# Designing a minibinder for a Pseudofrankia helix-turn-helix domain

The binder covered a highly charged patch of helices and loops on a helix-turn-helix domain protein from Pseudofrankia. Arginines and acidic side chains surrounded an exposed tyrosine, which faced the binder's β-strands.

Target sequence: MAANRTSTSVRTPLPHELREERRQAGRTQREVADEMDWSESKIYRIEKGEVGISTTDLKALLSYYRVTDEDRISYLIRMRRAGREAGPPGS

Starting binder, 86 residues: QEPYRLVQVELDKSDPPVIYIALENEEERVEVVWNLDEGIAAITVFRGGEEIRRRRLAPSVDAFFDLFEGRLSEDVKRAIREAHNQ

Predicted complex (target, then binder):
């Protein structure tokens, strides 16, 4: 049984990574919405991959979550770009 | 007085757990994020793709339906209630 994900070969999509960063930062979707001046549905839809996030907004969000590791930030920006090219409707 | 159709209803058991609801008619789209830990429904109304109103309420399920003043069909109400009761 493979309840654990096969971490060596599977790339996690950006919406899931952003949800994990929010959870690790201890923030609710309401708190994020208030900080970013978004509707709560916007953060919900971003984390579900239904609406894209601009690079500017992504950087602001990561700053709010206190993500400071440059490699982590660069990785997430690359995932954003890959998500746009790989096919789900981005924005 | 156009009735709303249900575009999406989803129980998201992430932390915190929420119910997401999207309703549309010809004039408006209504998006709801209902935080089940707080009991607070964040309701956002869009016209022409633009947000025109935001509000937060702590309704019962029936009070939530009453906000729409009879513009939710029984099938739509049933779907929302089922998500809320999971």
């Amino acid at each position: 049984m493979a309840a654990n994900r096969t971490s060596t070969s599977v790339r996690t999509p950006l919406p899931h990574e952003l949800r994990e960063e929010r959870r690790q930062a201890g923030r609710t979707q309401r708190e994020v919405a208030d900080e970013m001046d978004w509707s709560e549905s916007k953060i919900y839809r971003i984390e579900k991959g239904e609406v894209g996030i601009s690079t500017t907004d992504l950087k602001a969000l990561l700053s709010y979550y206190r993500v400071t590791d440059e490699d982590r930030i660069s990785y997430l920006i690359r995932m954003r770009r890959a998500g746009r090219e790989a096919g789900p409707p981005g924005s | 007085q156009e009735p709303y159709r249900l575009v999406q209803v989803e129980l998201d058991k992430s932390d915190p757990p929420v119910i997401y609801i999207a309703l549309e008619n010809e004039e408006e789209r209504v998006e709801v994020v209902w935080n089940l830990d707080e009991g607070i429904a964040a309701i956002t109304v869009f016209r022409g793709g633009e947000e025109i109103r935001r509000r937060r309420l702590a309704p019962s399920v029936d009070a939530f339906f009453d906000l729409f003043e009879g513009r939710l069909s029984e099938d739509v109400k049933r779907a929302i209630r089922e998500a809320h009761n999971q």

Every structure and effect on binding here was a computer prediction, not a measurement. Each mutant was built on, and compared with, the best design so far, called the template. Residues belong to the binder unless assigned to the target.

## E10→R/Y20→V

In strand 1, E10 hydrogen-bonded to target Y44 and paired with target K48, while lying near the like-charged target E50. Y20, in strand 2, rested against target Y44 and R45. Predicted affinity was lower for the mutant.

R10 kept the hydrogen bond but switched its salt bridge to target E50, and V20 no longer reached target R45. Q8's bond to target E50 and the links from D12 and S14 to target R19 also vanished, although D12 gained a hydrogen bond to target Y44. These losses probably outweighed the relief of charge repulsion.

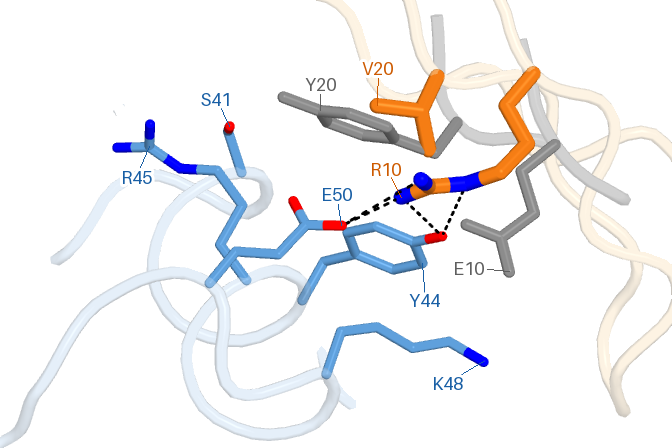
E10→R/Y20→V beside target Y44, R45, K48 and E50, with old side chains gray, new ones orange and target residues blue. These views use one predicted model apiece and draw its polar contacts as dashes; the text goes by what most predictions agree on, which may be fewer bonds.

## G49→D/R56→K

Loop residue G49 had no steady target contact. R56, in strand 5, formed salt bridges with target D34 and E40 and lay against target R30 despite their shared charge. This mutant came out far behind in the prediction.

It had no reliable binding pose. Lysine may have bridged the acids less well, or the loop may have needed glycine's flexibility.

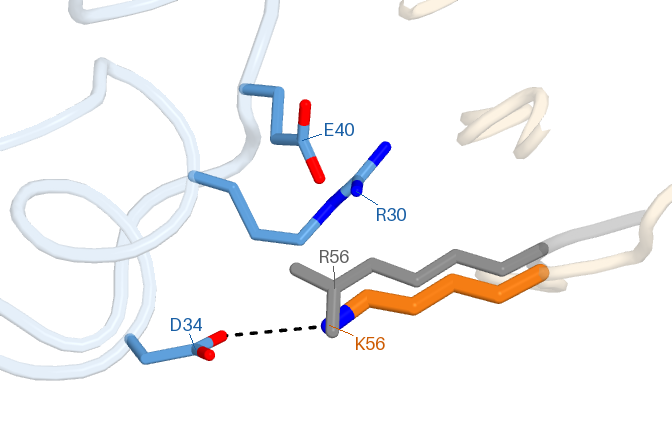
R56→K with target R30, D34 and E40.

## E10→F/P16→W

E10 engaged target Y44 and K48, while loop residue P16 sat against target T28. With aromatics at both positions, predicted affinity was much lower.

W16 lay against target T28 and Q29, and D15 gained salt bridges, but F10 only grazed target Y44, and V18 lost touch with it. Weakened contact around that tyrosine and the lost pairing with target K48 were plausible causes.

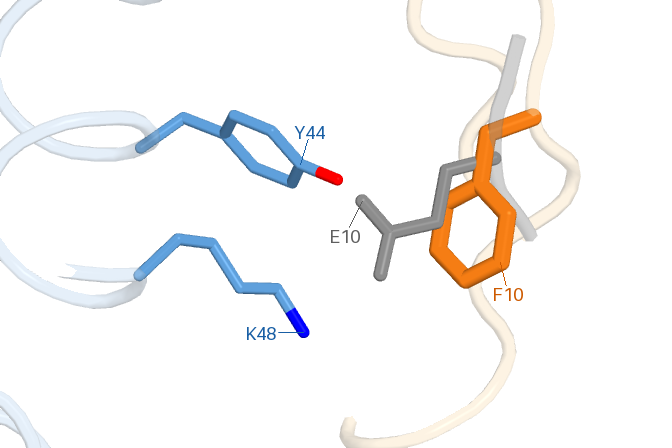
E10→F with target Y44 and K48.

## I40→W/R54→Y

I40, in strand 4, leaned on target R30, and R54, in strand 5, paired with target D37. The prediction put this mutant far behind the template.

Its placement was uncertain. Tyrosine could not supply the salt bridge, and tryptophan may have crowded the interface.

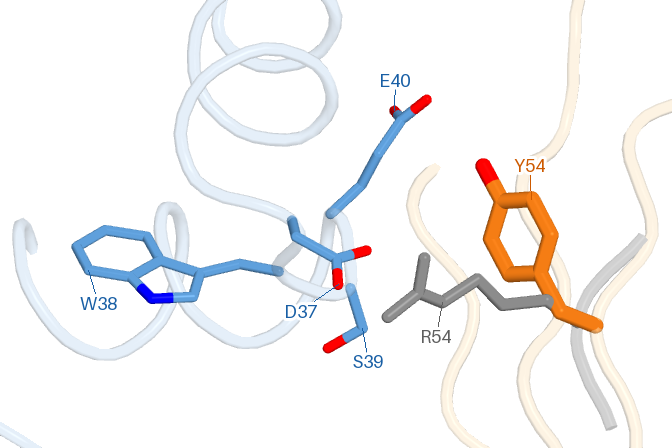
R54→Y laid onto the earlier pose, with target D37, W38, S39 and E40.

## R5→E/S14→E

R5, in strand 1, made no lasting target contact, while loop residue S14 hydrogen-bonded to target R19. Predicted affinity was higher, and this mutant became the template.

E14 lay along target R19 and formed a salt bridge with target R23, whereas E5 stayed out of contact. An acid probably suited this arginine cluster, although either replacement could have contributed.

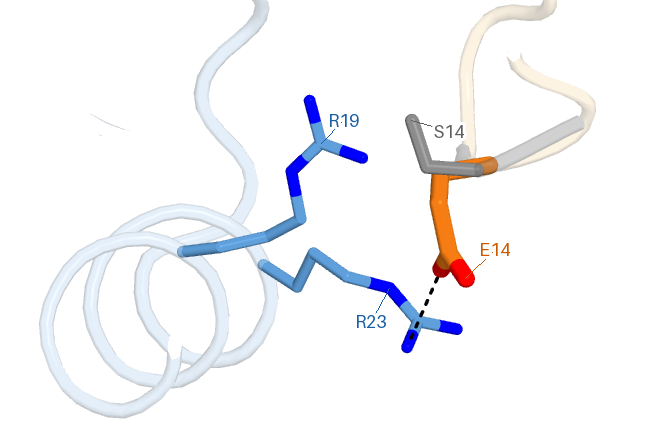
S14→E with target R19 and R23.

## Q8→N/E31→W

Q8, in strand 1, hydrogen-bonded to target E50. E31, in strand 3, bonded to target S41 and paired with target R45. The mutant fell far behind in the prediction.

No convincing complex emerged. Asparagine shortened the side chain's reach, and tryptophan put a bulky, uncharged ring in a polar site, so either could have been responsible.

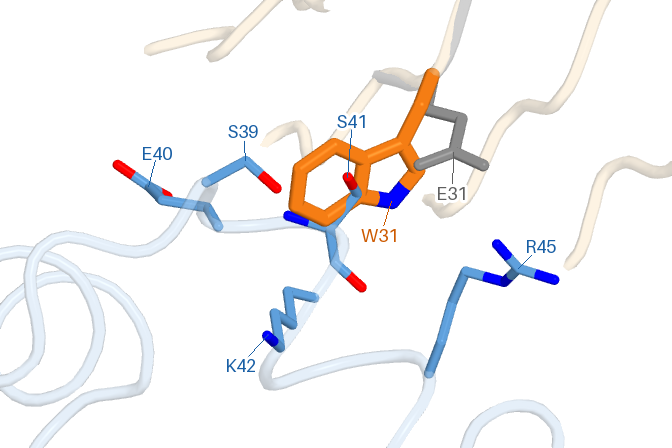
E31→W laid onto the earlier pose, near target S41, K42 and R45.

## Q8→D/R29→H

Q8 bonded to target E50, and R29, in strand 3, sat near the like-charged target R45. Predicted affinity was far lower after these replacements.

The binding pose was unresolved. Histidine should have eased one repulsion, but aspartate may have introduced another against target E50.

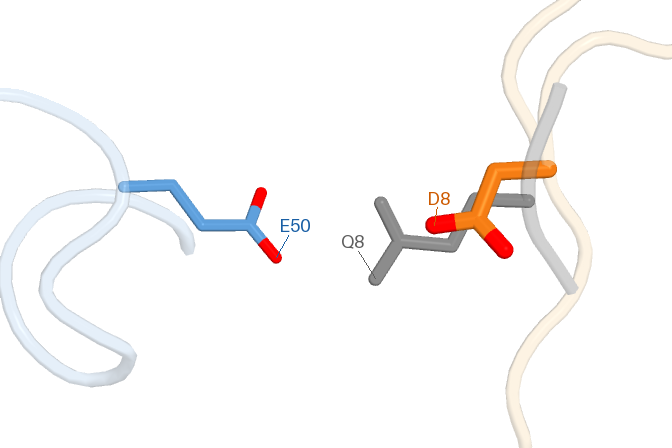
Q8→D with target E50.

## V33→A/I40→K

V33, in strand 3, nestled against target E40 and S41, while I40 touched target R30. This pair came out well behind in the prediction.

A33 retained only target E40, and K40 placed a positive charge near target R30. Y20 moved from target R45 toward Q29 and S41, V18 left target Y44, and D12 lost its salt bridge to target K48. Poorer packing and repulsion likely unsettled the interface together.

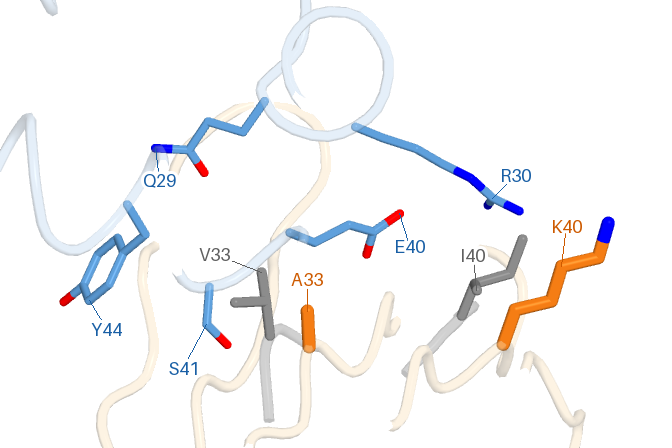
V33→A/I40→K with target R30, E40, S41 and Y44.

## P3→L/E14→S/R56→V

Loop residue P3 had no stable target contact, E14 engaged target R19 and R23, and R56 bridged target D34 and E40. A much lower affinity was predicted.

The mutant found no dependable pose. Removing charged partners from separate parts of the interface may have been too costly.

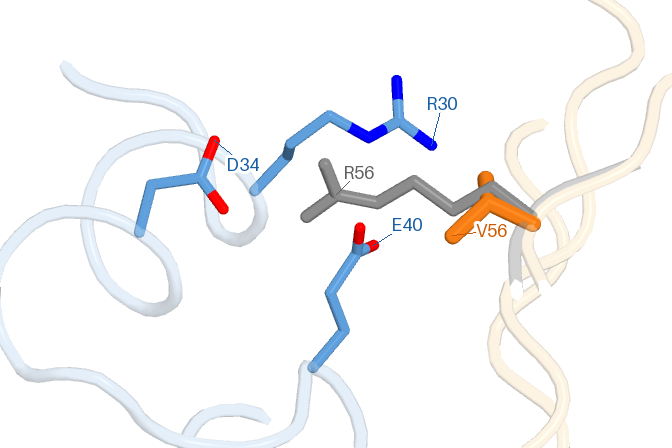
R56→V laid onto the earlier pose, with target R30, D34 and E40.

## E2→V/P16→E/L57→R

Neither E2, in a loop, nor L57, in strand 5, touched the target steadily, and P16 now only brushed target R22. The mutant came out ahead in the prediction and was carried forward.

E16 rested on target T28 and hydrogen-bonded to the backbone of target Q29. E14 switched its salt bridge to target R19, while D15 paired with target R22 and lay against target R23. A better-seated acidic loop was a plausible explanation, though V2 and R57 might have helped without direct contact.

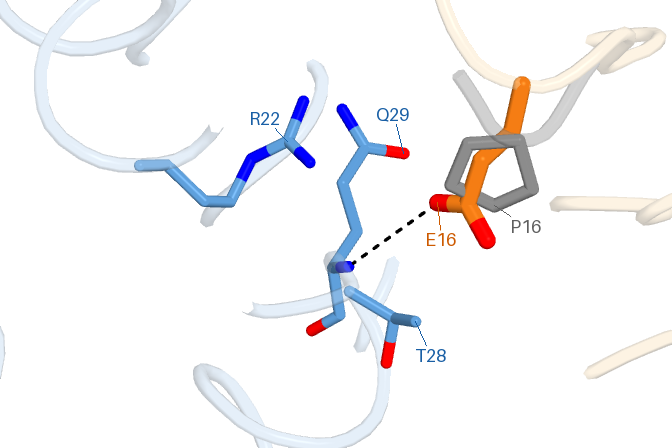
P16→E with target R22, T28 and Q29.

## E10→K/E31→I/R56→A

E10 paired with target K48, E31 with target R45, and R56 with target D34 and E40. Predicted affinity dropped far below the template's.

No trustworthy pose remained. None of the new side chains could preserve those pairings, and K10 may also have repelled target K48.

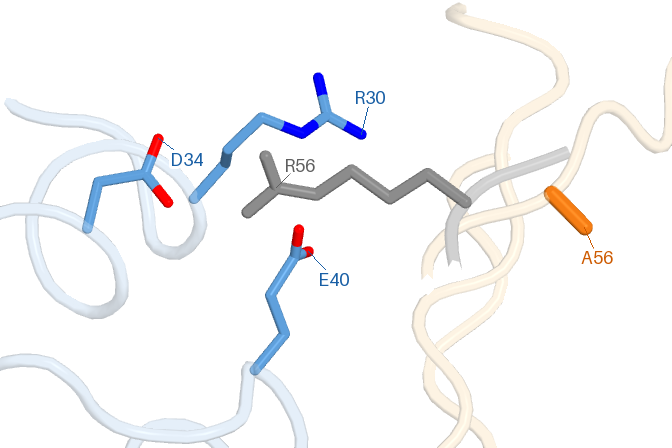
R56→A laid onto the earlier pose, with target R30, D34 and E40.

## D15→N/E31→K/A42→V

D15 paired with target R22 and R23, E31 engaged target S41 and R45, and A42, in strand 4, touched target E40. In the prediction, the mutant trailed by a wide margin.

Its position on the target was uncertain. Neutralizing one acid and reversing another probably spoiled the charge match, and valine may have added crowding.

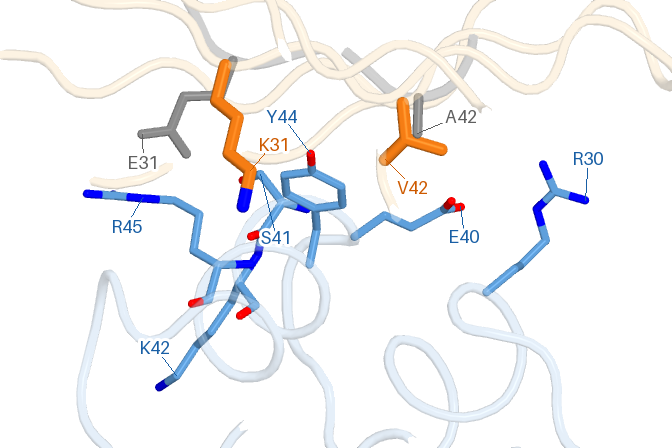
E31→K/A42→V laid onto the earlier pose, near target E40, S41 and R45.

## E38→F/E51→S/R56→L

Loop residue E38 paired with target R30. In strand 5, E51 skimmed target S39 and R56 bridged target D34 and E40. Predicted affinity was again much lower.

The complex had no well-defined arrangement, perhaps because hydrophobic side chains left these neighboring target charges without partners.

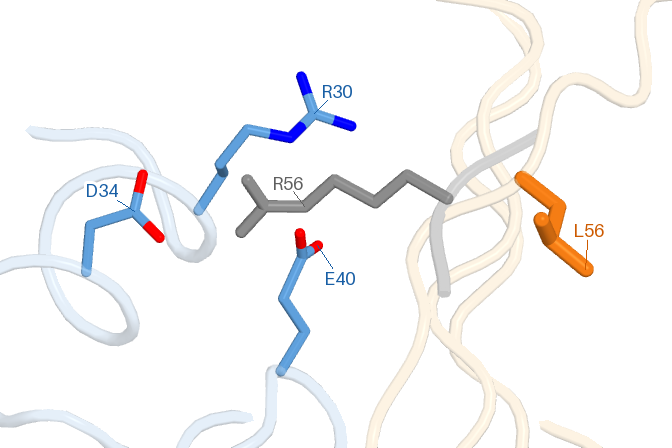
R56→L laid onto the earlier pose, with target R30, D34 and E40.

## R56→E/A79→L

R56 still bridged target D34 and E40 beside R30, while A79, in helix 2, had no regular target contact. Predicted affinity was higher, making this the new template.

Neither new side chain touched the target steadily. Instead, R55 held R56's former contacts, while R53 took over from R54 at target D37, also bonding to its backbone and resting on target W38. Strand 5 had apparently slipped by one residue. The target's acids thus seemed to need an arginine, though not necessarily from position 56, and the earlier mutants there had shown no such rescue. L79's contribution could not be separated.

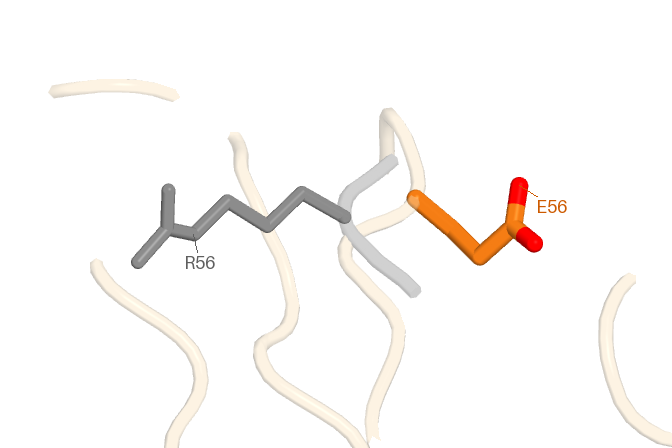
R56→E with the old binder laid onto the new pose and no target residue close enough to draw.

## I19→L/V30→A

I19, in strand 2, and V30, in strand 3, both lacked steady target contacts. The mutant landed far behind in the prediction.

The new residues also stayed clear of the target, so contacts did not explain the result. Losing β-branched side chains may have weakened the sheet.

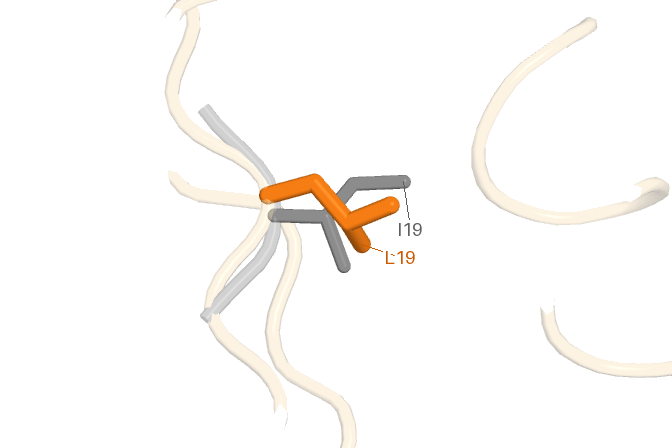
I19→L, with no target residue close enough to draw.

## D15→E/I40→D/A42→Y

D15 engaged target R22 and R23, I40 only grazed target R30, and A42 sat against target E40. These replacements gave a much lower predicted affinity.

No credible pose was found. Tyrosine may have been too large for alanine's space, though the longer E15 or the newly charged D40 could also have interfered.

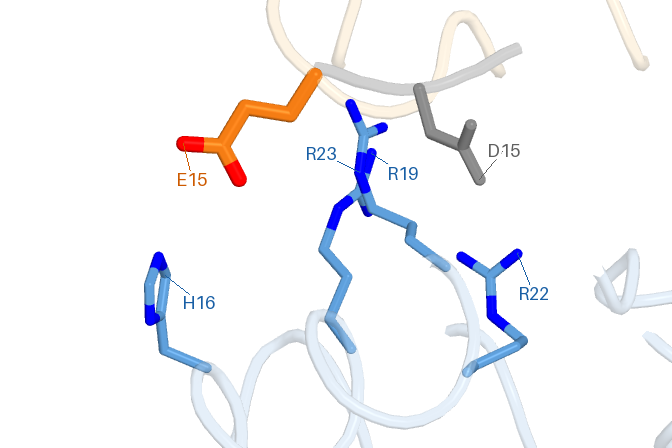
D15→E with target H16, R19, R22 and R23.

## What this target wanted from a binder

The best design came from R56→E/A79→L and also carried E2→V, R5→E, S14→E, P16→E and L57→R. Its modelled interface was confident, and it came out far ahead of the starting binder in the prediction.

Final sequence: QVPYELVQVELDKEDEPVIYIALENEEERVEVVWNLDEGIAAITVFRGGEEIRRRERAPSVDAFFDLFEGRLSEDVKRLIREAHNQ

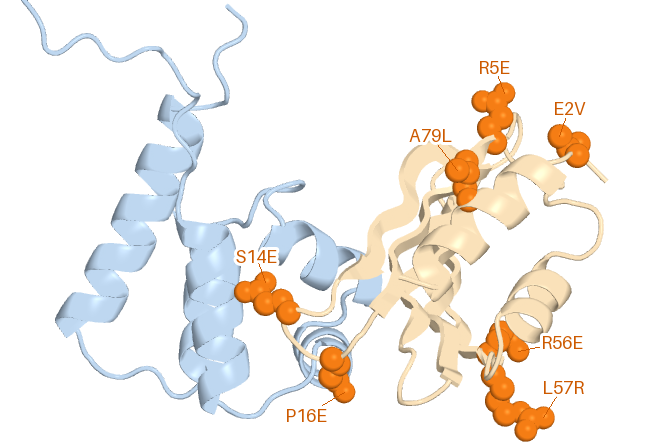
The final complex, with the target pale blue, the binder pale orange and side chains that differ from the start as orange spheres.

The predictions favored acids facing the target's basic residues: E10 and D12 at target K48, D12, E14 and D15 along target R19, R22 and R23, E31 at target R45, and E38 at target R30. They also favored arginines facing the target's acids, with R53 at target D37 and R55 at target D34 and E40.

Between these charges, the favored design packed V18 and Y20 against target Y44, and compact V33 and A42 against target E40. Q8 supplied a neutral hydrogen-bond donor for target E50, and E16 rested on target T28.

Although no replacement was tested alone, the predictions argued against removing the acids at 10 and 31, adding bulk at 42, leaving the target's acids without arginine partners, and trimming the sheet's hydrophobic residues, even away from the interface.